Mutating a minibinder against a tetratricopeptide repeat protein

The target was a tetratricopeptide repeat protein from Nostocales, possibly a single domain of it. Its site was a largely helical surface combining aromatic and aliphatic side chains with several arginines.

Target sequence: MRRIGCYEEALFSYEKAIKIKIDYSMAWFGCGHALRDLKRYHEAIYCYDKCLELQPDFHWVWYTKARYHTLEGNIDLALESLNEAIELIADRYTELAKTEPIFDALREDIRFQKLIPN

Starting minibinder, 84 residues: SNLTPEEKVEAARKELEELINKAKELADKAEKTKTATEEDLKTADELVKKAIDIGNEYGDDLEDLLGEFAPAAVQFTILYESLN

This is the structural model for those sequences.
Amino acid sequence: MRRIGCYEEALFSYEKAIKIKIDYSMAWFGCGHALRDLKRYHEAIYCYDKCLELQPDFHWVWYTKARYHTLEGNIDLALESLNEAIELIADRYTELAKTEPIFDALREDIRFQKLIPN
Amino acid sequence: SNLTPEEKVEAARKELEELINKAKELADKAEKTKTATEEDLKTADELVKKAIDIGNEYGDDLEDLLGEFAPAAVQFTILYESLN
Repeated sequence: MRRIGCYEEALFSYEKAIKIKIDYSMAWFGCGHALRDLKRYHEAIYCYDKCLELQPDFHWVWYTKARYHTLEGNIDLALESLNEAIELIADRYTELAKTEPIFDALREDIRFQKLIPN
Repeated sequence: SNLTPEEKVEAARKELEELINKAKELADKAEKTKTATEEDLKTADELVKKAIDIGNEYGDDLEDLLGEFAPAAVQFTILYESLN
């Protein structure tokens, strides 16, 4: 209960910052992170998209989107997001994806196999 | 080479903790003095860029600590906009 209250207080603070300075990428990231901890993945992804509009070089967020699209069962979008991360920093995210348990749901998809050989 | 992968992660952890403290200092200073300058905002932006670099390199290890950085930086932004 108290841990849930802490996340909601953080979300309120991010919502205030977003209203004051819409282009602040860290507020969007923080909002997405808080929503992820609440397992509200579709809302977290919306916030991450806004973060990437302002800060496209936050490449970790593309990889995180792929993870949460996978958890939501949005396979096409998960693969699109993973491809974006790999196109930006190929060696890093290819290696991370090889062992990411969330991506076990994708391993038989031919598109995943082409992105993550072996 | 000089550092093991674990030592590199620990060095990045310490750096991110420093960024959190610096973001909190900016917010505390702005609240106490009732002033926030464009130089302060530039400093906050530099802290965010460094945090993003750490997230890009060590997000798999430090994502939760990066989540602690976000509210510290956001607190300063709220104060800056209200004061200017």

The binder met this site through its second helix, where all mutations lay unless noted. Each step was made on, and compared with, the best design so far, called the baseline. All structures and effects on binding were computed, not measured.

Step 1. Gly59Glu was predicted to be strongly deleterious. The binder's glycine had only grazed the target's Trp60 and Arg92, yet with glutamate no reliable complex emerged. There may have been too little room for a large side chain.

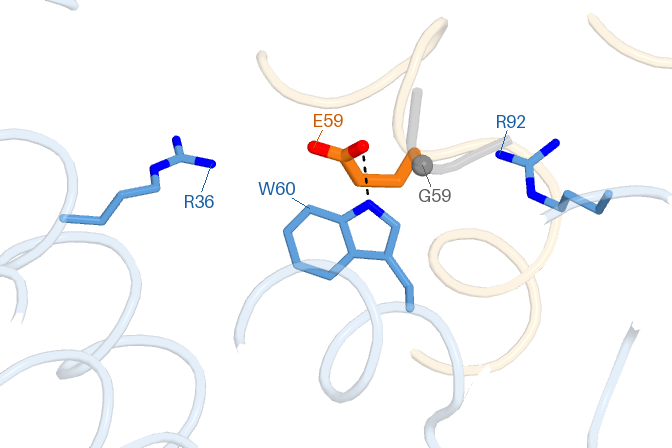
Gly59Glu near target Arg36, Trp60 and Arg92, with the old side chain gray, the new one orange and target residues blue. These views use one predicted model apiece and draw its polar contacts as dashes; the discussion ignores those that don't recur across predictions.

Step 2. Asp64Ser ranked lower than the baseline. Aspartate had formed a salt bridge with target Arg36, whereas the uncharged serine merely brushed target His33. Losing the charge pair was the likely cost.

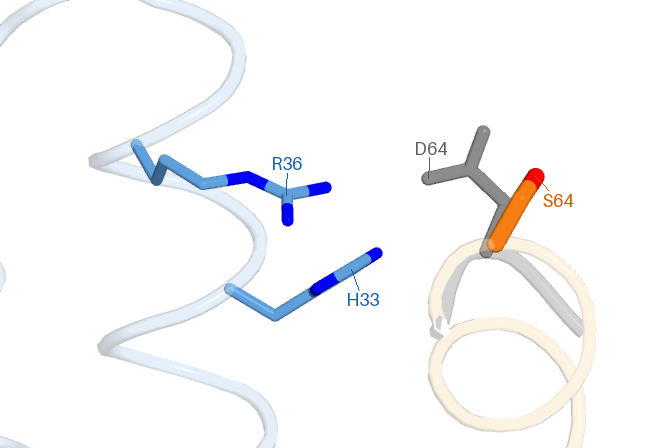
Asp64Ser with target His33 and Arg36.

Step 3. Val74Phe was predicted to be deleterious. Valine had nestled among the target's Tyr14, Ala17, Tyr24 and Ala27. Phenylalanine lost Tyr24 and kept the others, suggesting that a compact side chain fitted this hollow better than a ring.

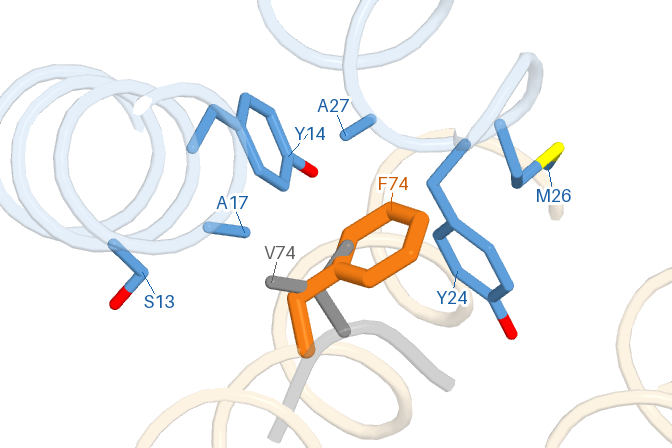
Val74Phe among target Tyr14, Ala17, Tyr24 and Ala27.

Step 4. Ala70Val left the ranking essentially unchanged. Valine kept alanine's contacts with target Tyr14 and Met26 and also reached Phe29, but the binder's Pro71 lost touch with Tyr14. Gain and loss may have cancelled, and alanine was retained.

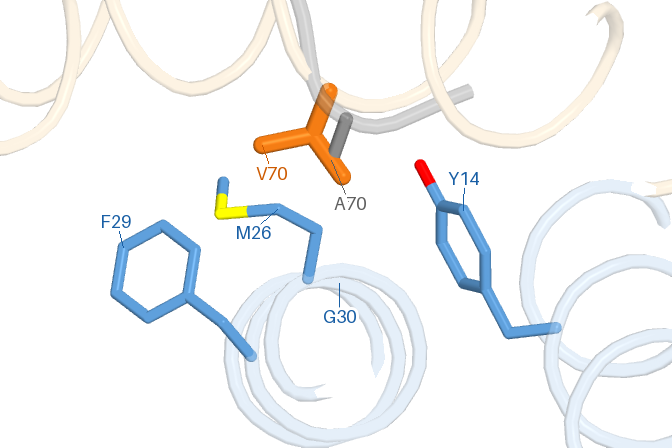
Ala70Val with target Tyr14, Met26 and Phe29.

Step 5. Gly59Val ranked far lower. Like glutamate, valine gave no dependable binding pose. Since an uncharged replacement fared as badly, crowding near target Trp60 and Arg92 seemed a better explanation than charge.

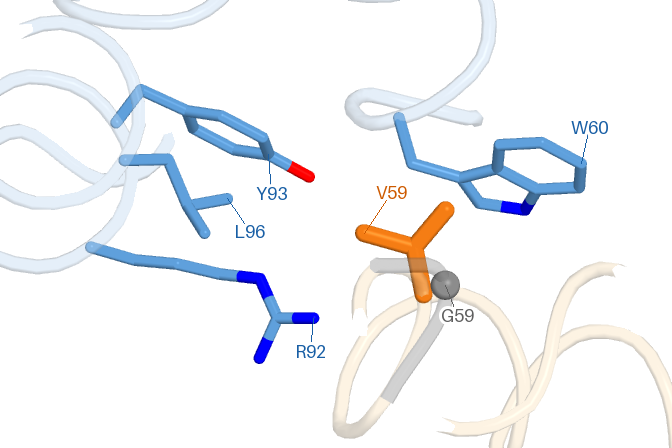
Gly59Val near target Trp60, Arg92, Tyr93 and Leu96.

Step 6. Together, Gly59Lys and Ala70Ser were predicted to be strongly deleterious. The binder could not be placed with confidence. The earlier replacements of its Gly59 made lysine the suspect, but serine, which put a hydroxyl where alanine had met target Tyr14 and Met26, was not tested alone.

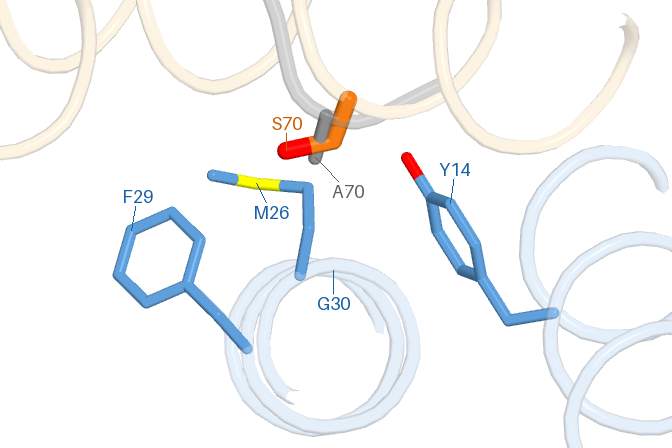
Ala70Ser with target Tyr14, Met26 and Phe29.

Step 7. Leu66Tyr ranked far below the baseline. Leucine had rested against target Phe29 and Phe58, and tyrosine yielded no credible complex. Its rigid ring may have been too bulky, or its hydroxyl ill suited to these nonpolar neighbors.

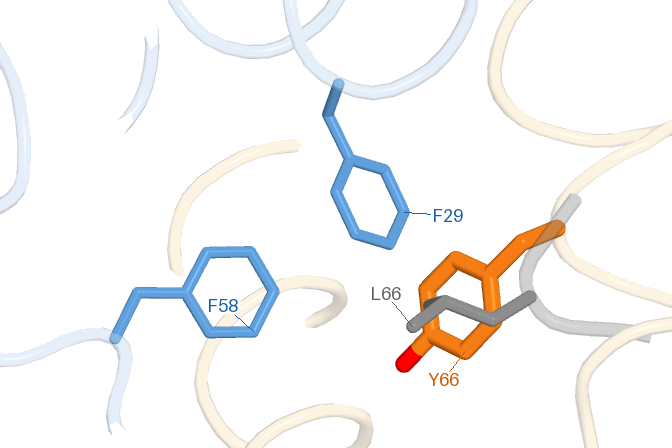
Leu66Tyr beside target Phe29 and Phe58.

Step 8. The pair Arg13Lys and Pro71Phe was predicted to be beneficial and became the baseline. Binder position 13, in the first helix, made no lasting target contact with either side chain. Proline had touched only target Tyr14; phenylalanine covered both Ala10 and Tyr14 and hydrogen-bonded to Tyr14 through its backbone. Although binder Leu66 lost target Phe58, broader nonpolar packing and the backbone NH that proline lacks plausibly explained the gain. Neither mutation was tested separately, however.

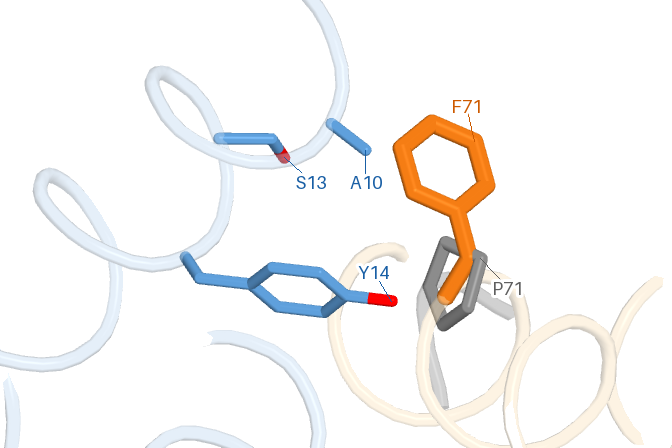
Pro71Phe against target Ala10, Ser13 and Tyr14.

Step 9. Asn56Met with Ala73Val ranked lower. Asparagine had hydrogen-bonded to the backbone of target Asp57, His59 and Trp60. Methionine cannot reproduce that network, and instead lay against Asp57 and Phe58, with a backbone hydrogen bond to His59. Binder position 73 stayed at the fringe, near target Tyr24. Surrounding contacts also shifted, and the cost could not be assigned to either mutation.

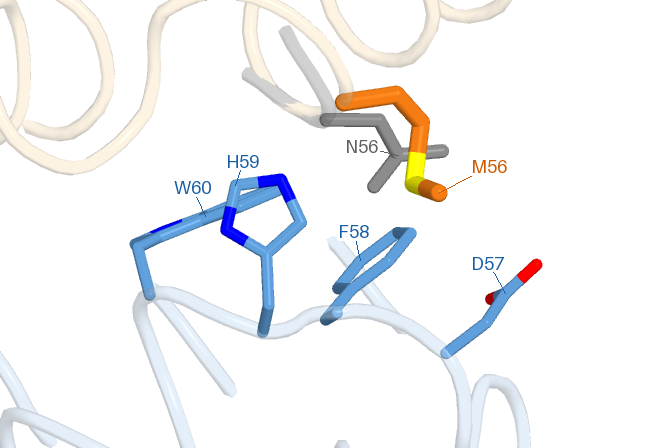
Asn56Met by target Asp57, Phe58, His59 and Trp60, with the old binder overlaid on the new pose.

Step 10. Ile78Tyr was predicted to be neutral. Tyrosine lay on the same target residues as isoleucine: Lys16, Ala17 and Ile20. This patch apparently accepted a ring without rewarding it, and isoleucine stayed.

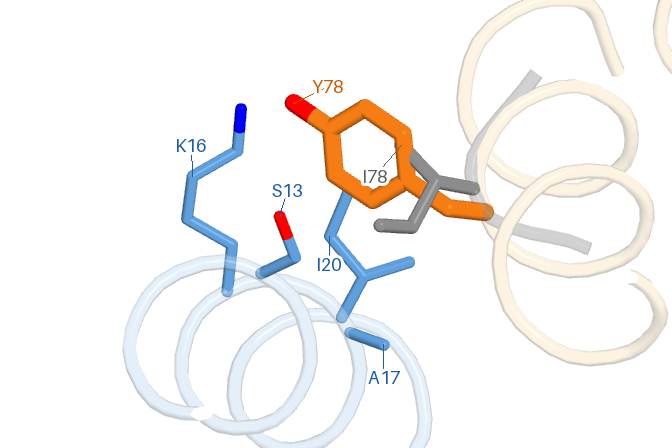
Ile78Tyr over target Lys16, Ala17 and Ile20.

Step 11. Asp60Tyr ranked about level with the baseline and was not kept. Tyrosine preserved the packing against target Trp60 and Leu96 but gave up the salt bridge to Arg92. The binder's Glu57 then paired with that arginine, perhaps compensating.

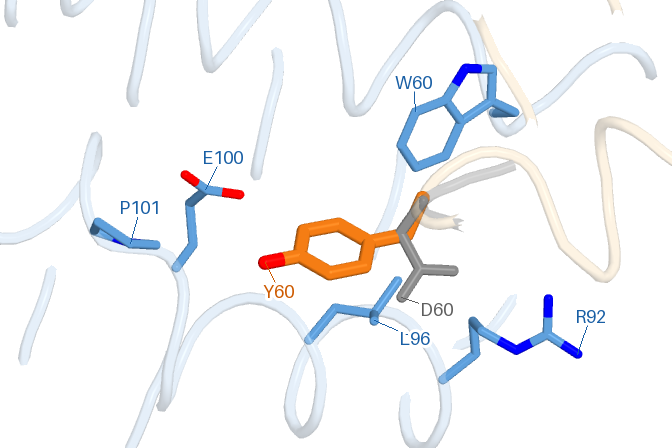
Asp60Tyr near target Trp60, Arg92 and Leu96.

Step 12. For Glu57Gln the prediction was neutral, and the baseline stood. Both residues hydrogen-bonded to target Arg92 through the binder's backbone, an interaction that needs no side-chain charge.

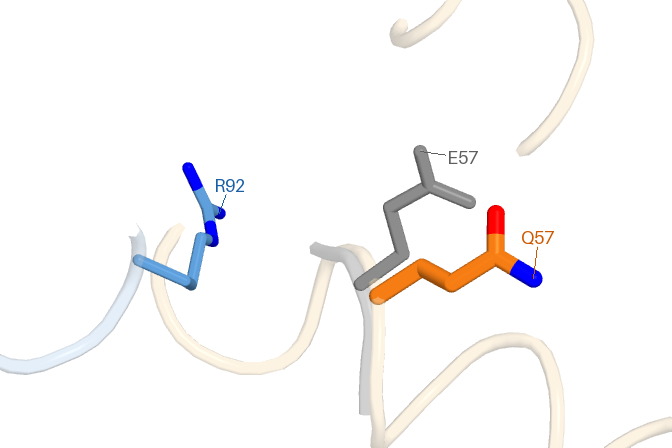
Glu57Gln beside target Arg92.

Step 13. Asn56Leu ranked about the same and was not adopted. Leucine made the same contacts as methionine had, while binder Asp60 gained packing against target Arg92 and Tyr93. Asparagine's hydrogen-bond network thus appeared replaceable, so its loss alone was an unlikely explanation for step 9.

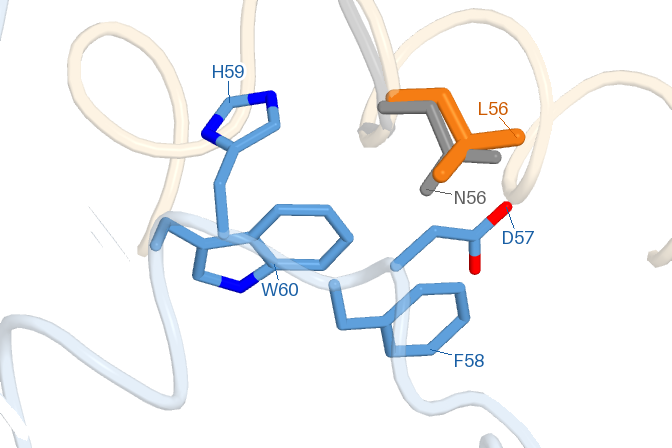
Asn56Leu by target Asp57, Phe58, His59 and Trp60, with the old binder overlaid on the new pose.

Step 14. Thr77Ile ranked higher and was carried forward. Threonine had touched and hydrogen-bonded to target Tyr24. Isoleucine gave up the hydrogen bond but packed against both Tyr24 and Lys21, suggesting that this loop favored nonpolar surface over a hydroxyl. Elsewhere, binder Glu63 gained a backbone hydrogen bond to target His33, and binder Asp64 lost its salt bridge to Arg36, which was therefore not indispensable.

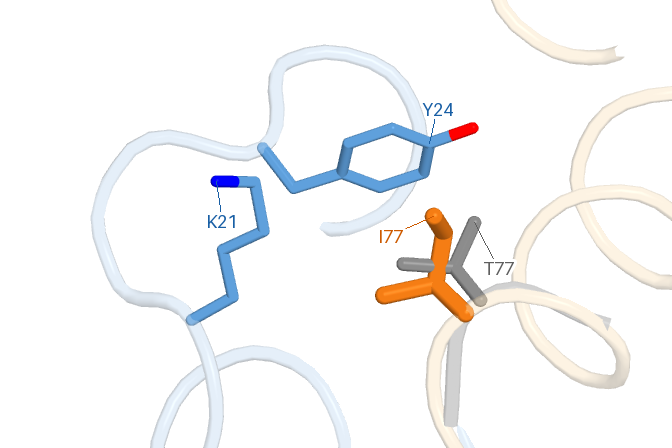
Thr77Ile against target Lys21 and Tyr24.

Step 15. Combining Leu66Ile with Phe69Tyr was predicted to be neutral, so neither was kept. Binder position 66 still touched target Phe29, and position 69 still touched Met26. These conservative exchanges seemed to preserve the local fit, in contrast to tyrosine at position 66.

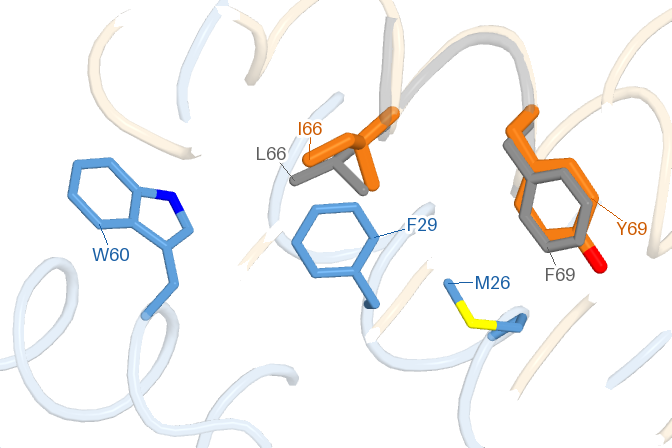
Leu66Ile and Phe69Tyr with target Met26, Phe29 and Trp60.

Step 16. Val48Lys together with Val74Phe was predicted to be deleterious. Lysine kept valine's contact with target Met26, reached Tyr24 and hydrogen-bonded to Gln55. Phenylalanine gained target Ser13 but again lost Tyr24. Having ranked lower alone in step 3, it was the likelier cause, while the effect of lysine remained unresolved.

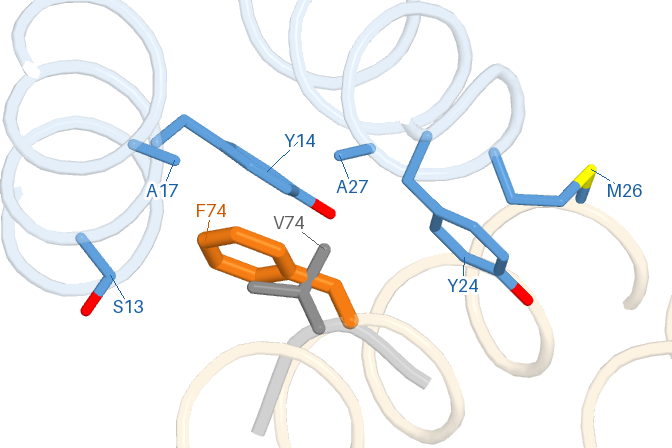
Val74Phe among target Ser13, Tyr14, Ala17, Tyr24 and Ala27.

Step 17. Glu63Ser with Glu68Arg made little difference to the ranking, and both were discarded. Serine exchanged glutamate's salt bridges to target Arg36 and Arg67 for hydrogen bonds to His33 and Arg36. Binder Asp60 switched from target Arg92 to Arg67, a rearrangement that may have absorbed the loss. The new arginine only skimmed target Met1, where glutamate had made no stable contact.

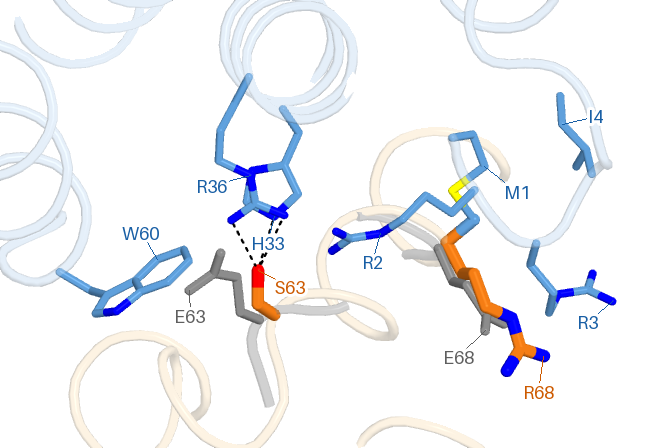
Glu63Ser and Glu68Arg with target Met1, His33, Arg36 and Trp60.

Step 18. Asn56Leu paired with Ala70Lys ranked far lower. No trustworthy pose was obtained. Leucine had been tolerated on the previous baseline, so suspicion fell on lysine, a long, charged residue placed where alanine had sat against target Phe29. A joint effect could not be excluded.

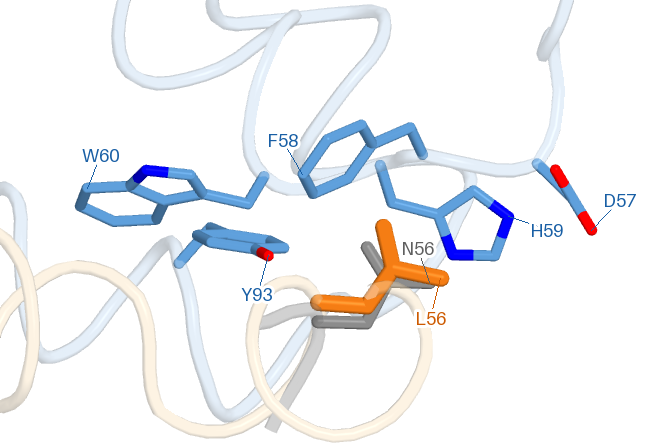
Asn56Leu near target Asp57, Phe58, His59, Trp60 and Tyr93, with the variant overlaid on the earlier design's pose.

Step 19. Ile78Arg was predicted to be deleterious. Arginine hydrogen-bonded to target Ser13 but lost Ile20 and brought a positive charge close to Lys16. As the bulky tyrosine had been tolerated, repulsion and lost nonpolar contact were likelier causes than size.

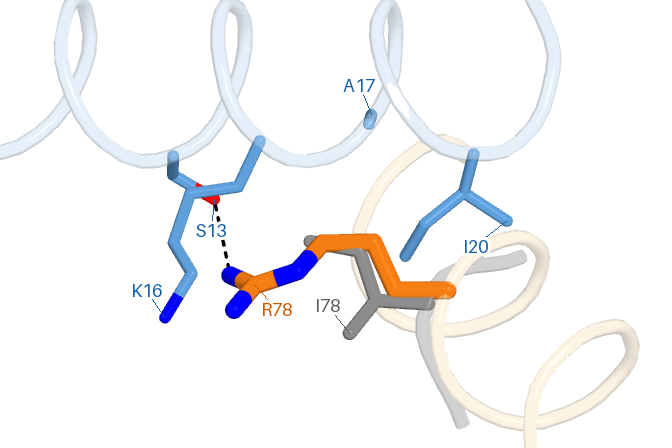
Ile78Arg with target Ser13, Lys16, Ala17 and Ile20.

The best design was that of step 14, carrying Arg13Lys, Pro71Phe and Thr77Ile. It ranked far higher than the starting binder, and its interface was predicted with confidence.

Final sequence: SNLTPEEKVEAAKKELEELINKAKELADKAEKTKTATEEDLKTADELVKKAIDIGNEYGDDLEDLLGEFAFAAVQFIILYESLN

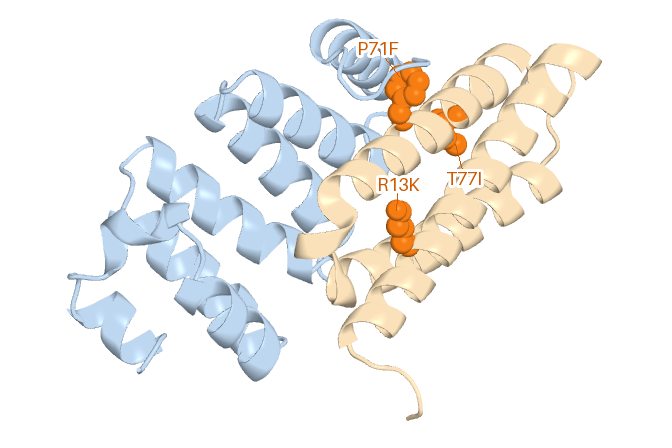
The final complex, with the target pale blue, the binder pale orange and side chains differing from the start as orange spheres.

The predictions favored a helix presenting well-fitted nonpolar side chains to one part of this target. These were phenylalanine at binder position 71 over target Ala10 and Tyr14, a compact valine at 74 between Tyr14 and Tyr24, isoleucine at 77 against Lys21 and Tyr24, and isoleucine or tyrosine at 78 beside Ile20. Target Phe29 suited leucine or isoleucine at binder position 66 and alanine or valine at 70, while target Met26 was covered by the binder's Val48, Ile52 and an aromatic residue at 69.

The polar part was more forgiving. Binder Asn56 engaged the target backbone around His59, and binder Asp60, Asp61 and Glu63 paired with target arginines, but positions 56, 57, 60 and 63 each accepted a substitute. Aspartate was preferred to serine at 64. Above all, the predictions favored keeping glycine at binder position 59. They also argued against tyrosine at 66, phenylalanine at 74, arginine at 78 next to target Lys16 and, less certainly, lysine at 70.